Engineer: The target is a peptidase M15C domain-containing protein, possibly just one domain of it, and the design is an 83-residue minibinder.

Target sequence: MYTLSQTSLDKLKGVHPNLVNFLKELILISPWDFKITAGVRTAAEQNLEYQKGRTLPGIKVTKVDGYKQKSNHQTKFDGLGYAADIGVLVKEKVIEKVKENGKEVEKEIEKTVYKGSWKDFHYYQDIYDTAKKAGLLEKYGIEWGGNCWKSFKDAPHWQIKGADKVAFK

Starting binder: QELSDEERFDEKLREAFEAVRAAGLLDDSSRAGRARAARRIYDLLFEADVSFPDFAGNPGRDEIEQYLDFLEWALERLRRIRQ

Folding the sequences together gives this model.
């Protein structure tokens, strides 16, 4: 059984309470541990995401610049953010170089690994399937970015159902 | 009949690989060369406005590694759709 860390809870500040409560309940039954990687974004923070793969290094991840077009992570008319992103965490045995008796040796250690690669979608699908089977999506009115169609499926992304129709300030 | 979102993606993926191959971008087999080819494929798909299947973002990773991860995934996908 997993729980959200204080760091993750802090990132949920200002997020719609139904989405916060959904995530708090989901993690208790989730097949995989996860952290919150994003909650409310300012326009400037959204624009930094927009600039990845354009003026900043990285790959393109959004067509929403934060100013002309606003994301569901930005505050709506009620001052709340309507989206949050998660990142899956898996404990794996990895080989690392460590020093023993002044010599560098390779040892198998257990390490928490962030799963956010193109081949890691199935972890997020498992979490979604769990939420759907438990009735949590309907209970809290939540939809998943892995089913929402934009230029990308956005597997880390969760939002209030109908968030796209909710007005900004 | 309209193509499904996945069929549209697969069509554009094949087209992007052929464009990159025809441009000679696959000739450099170094890590940097493969990453540049992958970036071109990725950007072509991004501009085609198709829905990517099985996407999971990877913030905070090195740009080259992100493109190489994408390339590995894309090649595996191409192999499957030829079946």
């Amino acid at each position: 059984m997993y729980t959200l860390s204080q760091t993750s809870l802090d990132k949920l500040k200002g997020v719609h309470p139904n989405l916060v409560n959904f995530l708090k309940e989901l993690i208790l039954i989730s097949p995989w541990d996860f952290k919150i990687t994003a909650g409310v974004r300012t326009a400037a923070e959204q624009n930094l995401e927009y600039q990845k793969g354009r003026t900043l290094p990285g790959i393109k991840v959004t067509k929403v610049d934060g100013y002309k077009q606003k994301s569901n992570h930005q505050t709506k008319f009620d001052g709340l953010g309507y989206a949050a992103d998660i990142g899956v965490l898996v404990k794996e045995k990895v080989i690392e170089k460590v020093k023993e008796n002044g010599k560098e040796v390779e040892k198998e250690i257990e390490k928490t690994v962030y799963k956010g690669s193109w081949k890691d979608f199935h972890y997020y699908q498992d979490i979604y399937d769990t939420a759907k089977k438990a009735g949590l999506l309907e209970k809290y009115g939540i939809e998943w970015g892995g089913n929402c169609w934009k230029s990308f499926k956005d597997a880390p992304h969760w939002q209030i159902k109908g968030a796209d129709k909710v007005a900004f300030k | 009949q309209e193509l499904s979102d996945e069929e549209r993606f697969d069509e554009k993926l094949r087209e992007a690989f052929e464009a990159v191959r025809a441009a000679g971008l696959l000739d450099d087999s170094s890590r940097a060369g493969r990453a540049r080819a992958a970036r071109r494929i990725y950007d072509l798909l991004f501009e085609a406005d198709v829905s990517f299947p099985d996407f999971a973002g990877n913030p905070g990773r090195d740009e080259i590694e992100q493109y190489l991860d994408f390339l590995e995934w894309a090649l595996e996908r191409l192999r499957r759709i030829r079946q």

Where is the site?

Analyst: It is mostly loops, around target Ile59 to Lys63 and Trp149 to Pro156, plus a helical stretch carrying Trp118. The structures and every effect on binding are computational judgments, not measurements.

Engineer: With the starting binder as the reference, what does p.Phe46Met in helix 2 do?

Analyst: Predicted affinity falls. Phe46 lies against target Lys60, Thr62, Lys63 and Phe152. Methionine keeps the lysines and adds a backbone hydrogen bond to Lys63, but loses Thr62 and Phe152, suggesting that a flat ring fits better.

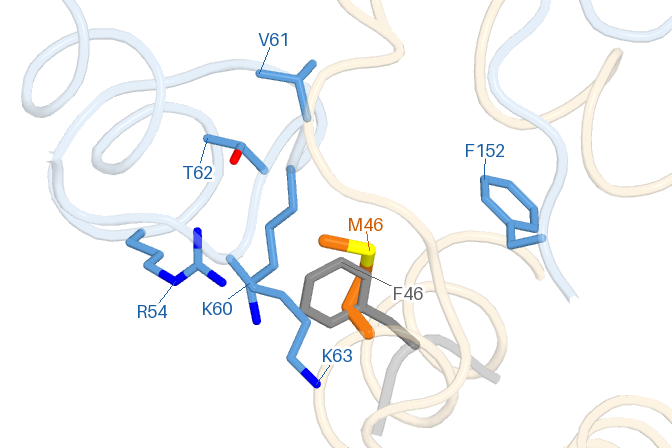
Binder p.Phe46Met beside target Lys60, Thr62, Lys63 and Phe152, with the old side chain gray, the new one orange and the target blue. Dashes in these pictures mark polar contacts in a single prediction; only those that persist from model to model count as bonds in the text.

Engineer: And a charge there, p.Phe46Asp?

Analyst: The modelled interaction gets weaker. Aspartate forms salt bridges with target Lys60 and Lys63, and binder Gln66 gains a hydrogen bond to target Ile59. These apparently cannot replace the ring's packing.

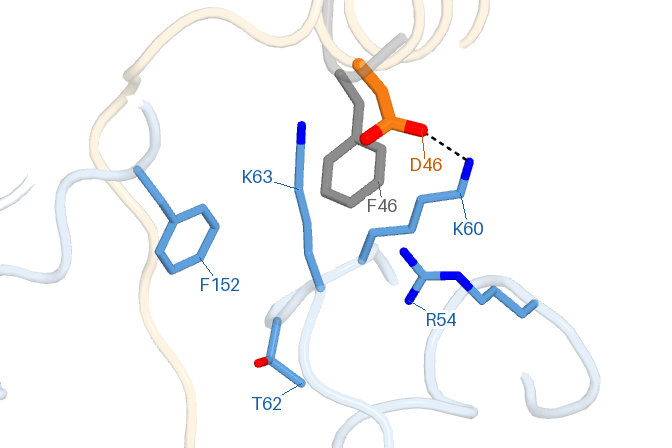
Binder p.Phe46Asp with target Lys60, Lys63 and Phe152.

Engineer: What about p.Phe70Met in helix 3?

Analyst: It lowers predicted affinity. Both side chains touch target Trp118, so the contacts don't explain it; perhaps an aromatic partner suits the indole better.

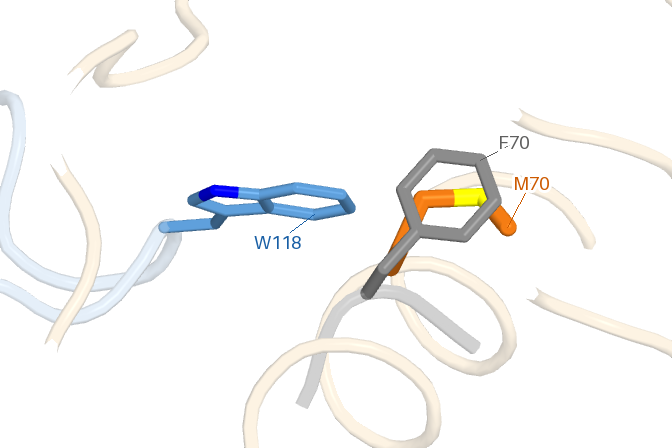
Binder p.Phe70Met with target Trp118.

Engineer: How does p.Phe46Val fare?

Analyst: The modelled interaction weakens. Valine retains only target Lys60, probably being too short to span the patch, and binder Pro59 leaves target Tyr114.

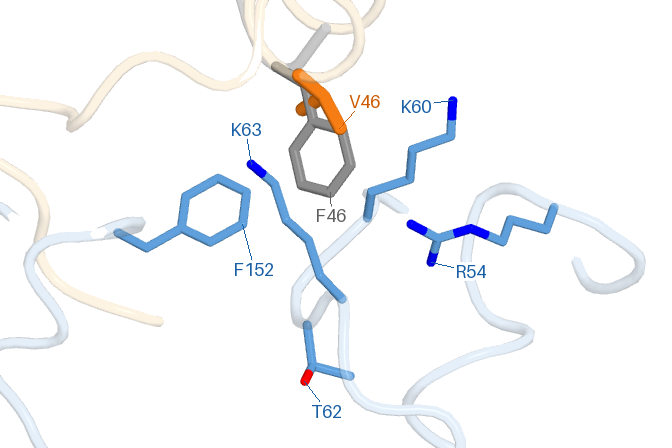
Binder p.Phe46Val with target Lys60, Thr62, Lys63 and Phe152.

Engineer: And p.Tyr42Ile, a helical turn earlier?

Analyst: Predicted affinity drops. Tyr42 touches target Ile59, Lys60, Trp118 and Phe152 and hydrogen-bonds to the Lys60 backbone. Isoleucine, shorter and lacking a hydroxyl, keeps only Ile59. Binder Phe46 also loses target Phe152, though binder Tyr67 gains a hydrogen bond to target Gly58.

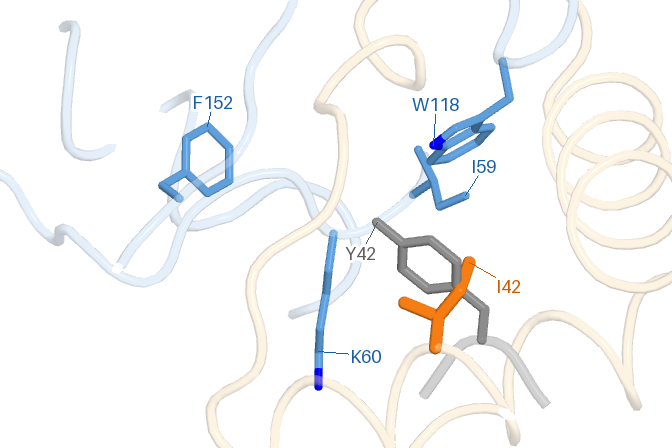
Binder p.Tyr42Ile with target Ile59, Lys60, Trp118 and Phe152.

Engineer: What happens with p.Phe55Met, in the loop between helices 2 and 3?

Analyst: The modelled interaction gets stronger, and this variant becomes the reference. Phenylalanine touches target Trp118 and Asp154; methionine settles among Gly116, Ser117, Trp118, Asp120, Phe121, Tyr124 and Ala155. Binder Tyr67 also hydrogen-bonds to target Gly58. The gain may reflect better seating in this aromatic-lined pocket more than methionine itself.

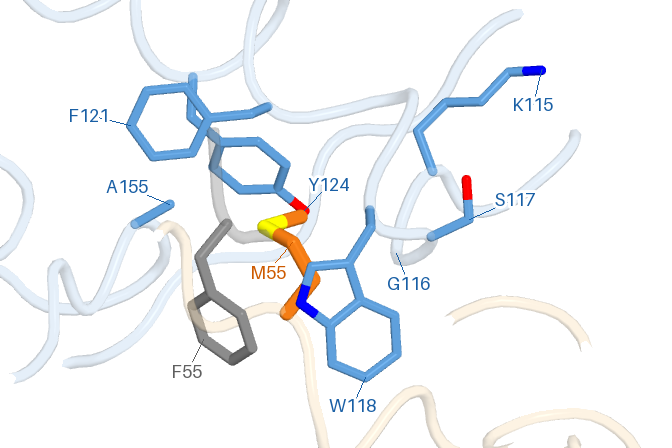
Binder p.Phe55Met with target Trp118, Phe121 and Tyr124, the old binder overlaid on the new pose.

Engineer: And p.Ser51Pro in that loop?

Analyst: Predicted affinity holds steady, so the reference stays. Both residues only graze the target around Lys150 and Ser151. Binder Asp49 loses its salt bridge to target Lys63, with no evident cost.

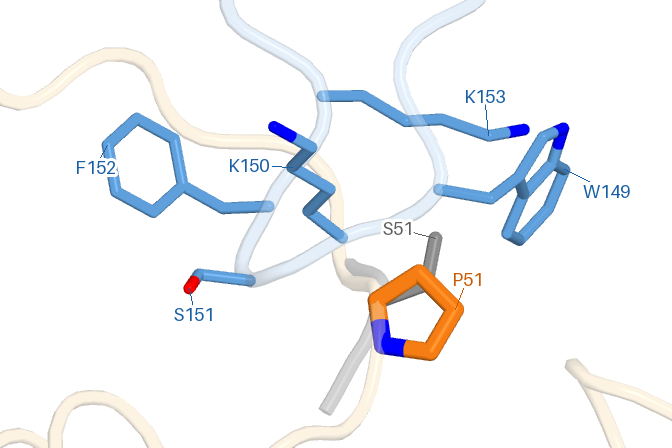
Binder p.Ser51Pro with target Trp149 through Lys153.

Engineer: What does p.Asp69Asn in helix 3 do?

Analyst: It weakens the modelled interaction. Aspartate rests against target Ser117, whereas asparagine only brushes Ser117 and Trp118, and binder Asn58 loses target Tyr114. The carboxylate may suit the serine's hydroxyl better.

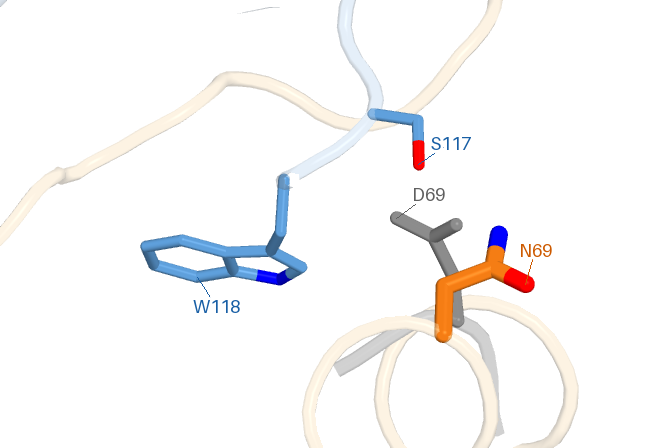
Binder p.Asp69Asn with target Ser117 and Trp118.

Engineer: How about p.Asp54Ile in the loop?

Analyst: Predicted affinity rises, making this the reference, with Met55 retained. Aspartate touches target Phe152. Isoleucine adds Val61 and a backbone-to-backbone hydrogen bond with Lys153, while binder Asn58 loses target Gly116. A branched hydrophobic residue plausibly suits these nonpolar neighbours and favors an extended backbone.

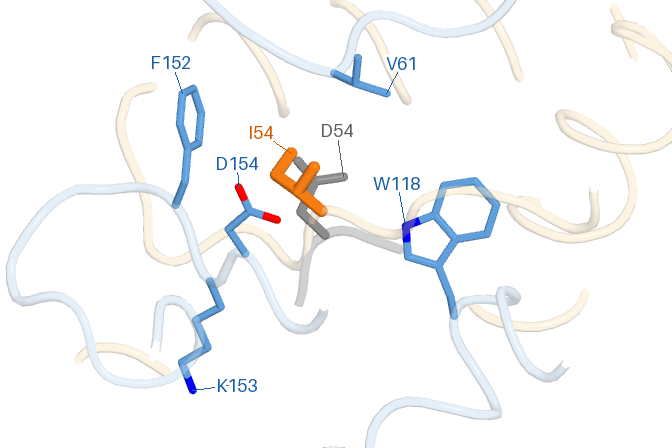
Binder p.Asp54Ile with target Val61, Phe152 and Lys153.

Engineer: And p.Val50Pro nearby?

Analyst: The modelled interaction is weaker. Valine skims target Ser151 and Phe152, and proline skims Lys150. However, hydrogen bonds disappear between binder Phe52 and target Lys153, binder Pro53 and target Trp118, and binder Tyr67 and target Gly58. Proline's constrained backbone probably shifts the loop.

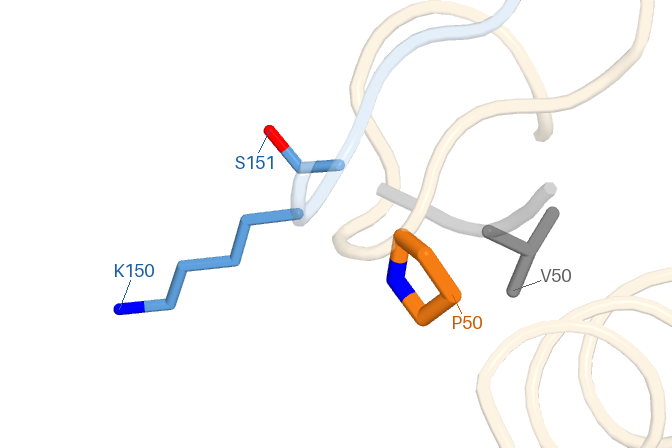
Binder p.Val50Pro with target Lys150 and Ser151.

Engineer: What about p.Trp73Tyr in helix 3?

Analyst: Predicted affinity is about the same. Either ring rests on target Trp118, which binder Asp69 now touches too. A smaller aromatic seems sufficient, but the reference keeps tryptophan.

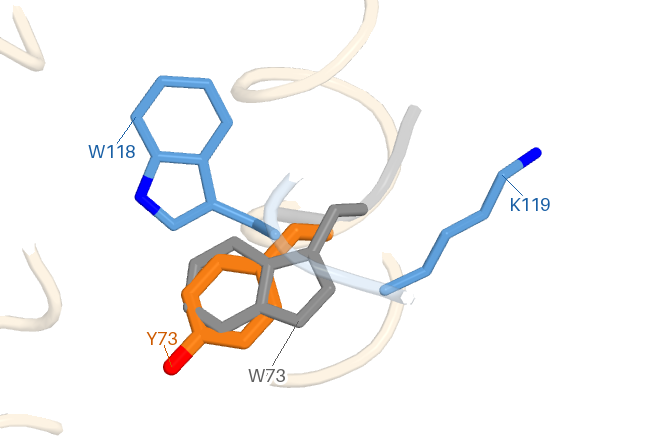
Binder p.Trp73Tyr with target Trp118 and Lys119.

Engineer: And p.Tyr67Phe in the same helix?

Analyst: The modelled interaction hardly changes, and Tyr67 stays. The ring still meets target Ile59. The hydroxyl's hydrogen bond to the Gly58 backbone goes, but binder Arg39 gains one there, possibly compensating.

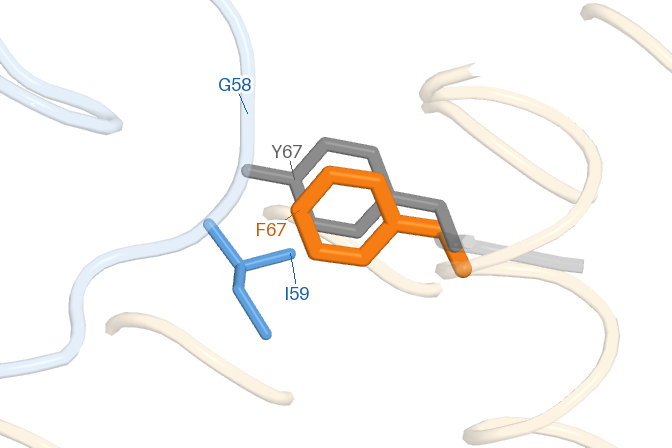
Binder p.Tyr67Phe with target Gly58 and Ile59.

Engineer: What does shortening an acid in helix 3, p.Glu63Asp, do?

Analyst: It leaves predicted affinity level and isn't kept. Both acids sit against target Gly58 and hydrogen-bond to its backbone, so either length appears to reach.

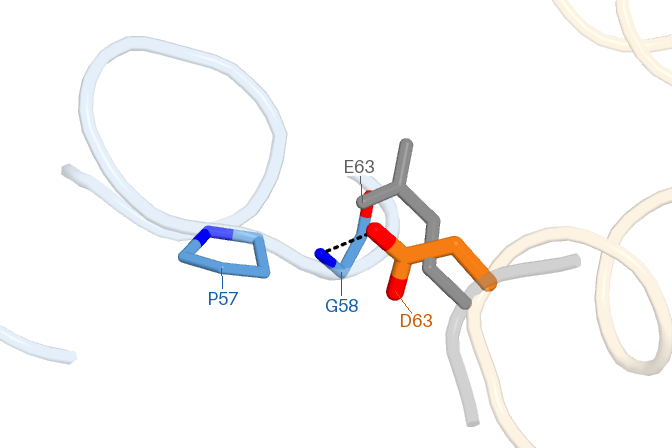
Binder p.Glu63Asp with target Pro57 and Gly58.

Engineer: What if p.Met55Phe restores the original loop residue?

Analyst: The modelled interaction strengthens, and this becomes the reference. Phenylalanine keeps methionine's contacts with target Gly116, Ser117, Trp118, Phe121, Tyr124 and Ala155, and adds Pro156. Binder Ile54 gains target Asp154, and binder Asp69 gains target Trp118. The earlier comparison had Asp54 next door, so Ile54 probably lets the ring seat in the pocket. A mutation's effect can depend on its neighbours.

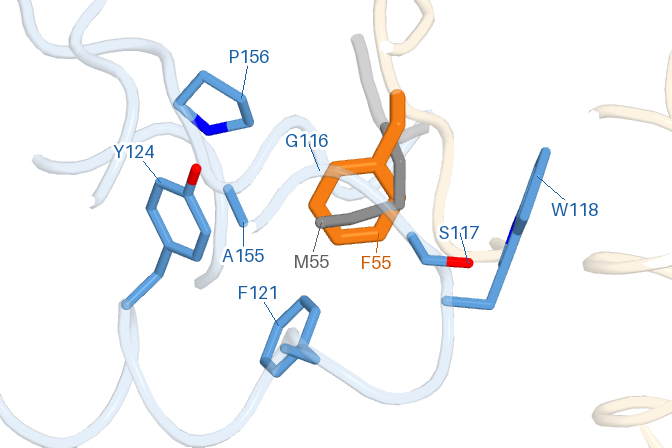
Binder p.Met55Phe with target Trp118, Phe121, Tyr124 and Pro156.

Engineer: And p.Phe46Tyr in helix 2?

Analyst: Predicted affinity falls. Tyrosine adds hydrogen bonds to target Arg54 and the Thr62 and Lys63 backbone, but loses phenylalanine's packing on Val61 and Thr62. Accommodating the hydroxyl may displace the ring.

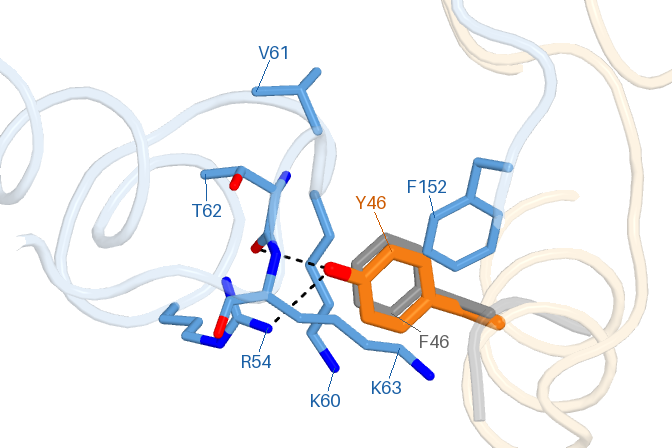
Binder p.Phe46Tyr with target Arg54, Val61, Thr62 and Lys63.

Engineer: How does p.Arg14Ile in helix 1 fare?

Analyst: There is no appreciable change in predicted affinity or any new reference. Neither residue makes lasting contact with the target.

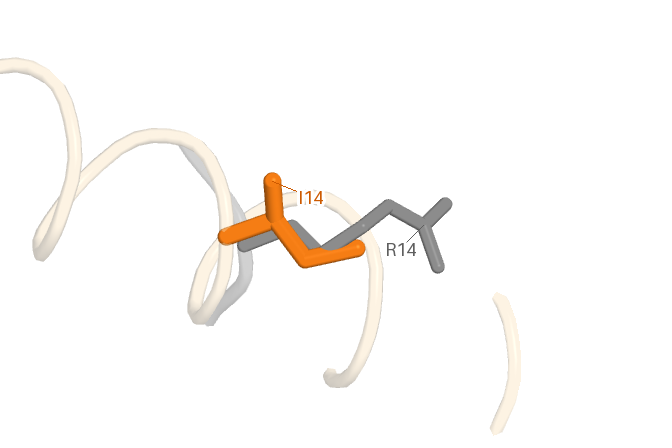
Binder p.Arg14Ile, with no target residue near enough to draw.

Engineer: And p.Phe55Ile in the loop?

Analyst: The modelled interaction gets weaker. Isoleucine keeps target Gly116, Ser117 and Phe121 but loses Trp118, Tyr124, Ala155 and Pro156. It probably lacks the reach of methionine or phenylalanine.

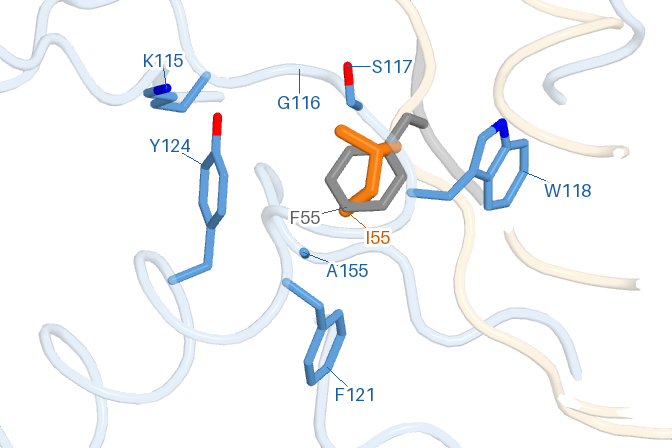
Binder p.Phe55Ile with target Trp118, Phe121, Tyr124 and Ala155.

Engineer: What about p.Asp5Pro in helix 1?

Analyst: Predicted affinity is essentially unchanged, so Asp5 stays. Proline settles against target Trp149, which aspartate only brushes, but this contact seems to matter little.

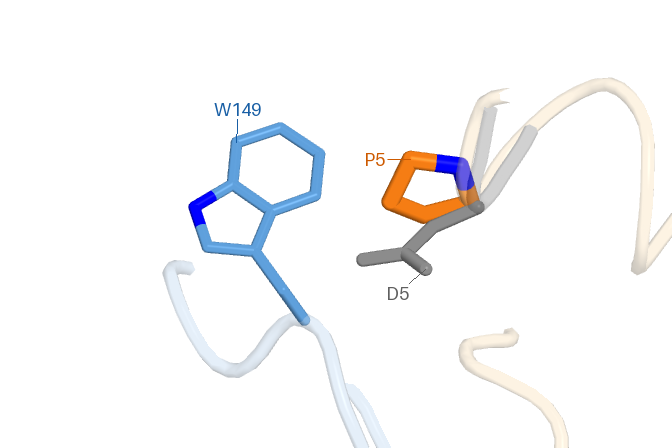
Binder p.Asp5Pro with target Trp149.

Engineer: Which design is best overall?

Analyst: The reference carrying Ile54 and Phe55: QELSDEERFDEKLREAFEAVRAAGLLDDSSRAGRARAARRIYDLLFEADVSFPIFAGNPGRDEIEQYLDFLEWALERLRRIRQ

Its predicted affinity is far above the start's, and its interface is modelled with confidence. Because position 55 returns to phenylalanine, the only net mutation is p.Asp54Ile.

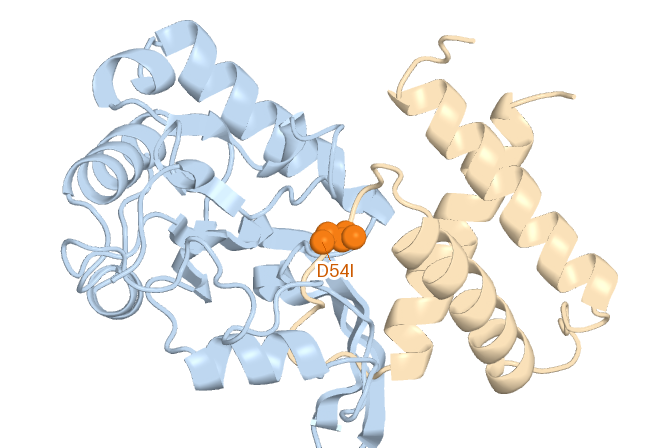
The final complex, with the target pale blue, the binder pale orange and the changed side chain, binder Ile54, as orange spheres.

Engineer: So what does this target want from a binder?

Analyst: The predictions favor hydrophobic packing supported by backbone hydrogen bonds. In the binder's loop, they favor Ile54 against target Phe152, with the backbone pairing to Lys153, and beside it Phe55 among target Trp118, Phe121 and Tyr124. In helix 2, they favor Tyr42 against target Ile59 and Lys60, and Phe46 across target Lys60 to Lys63 and Phe152. In helix 3, they favor Asp69 by target Ser117, and Phe70 and an aromatic at 73 on target Trp118. Binder positions 5, 14, 51, 63 and 67 tolerate the substitutions tried.

They argue against proline at binder position 50, aliphatic replacements for the rings at 42, 46, 70 and, once Ile54 is present, 55, and trading Phe46's packing for salt bridges or extra hydrogen bonds.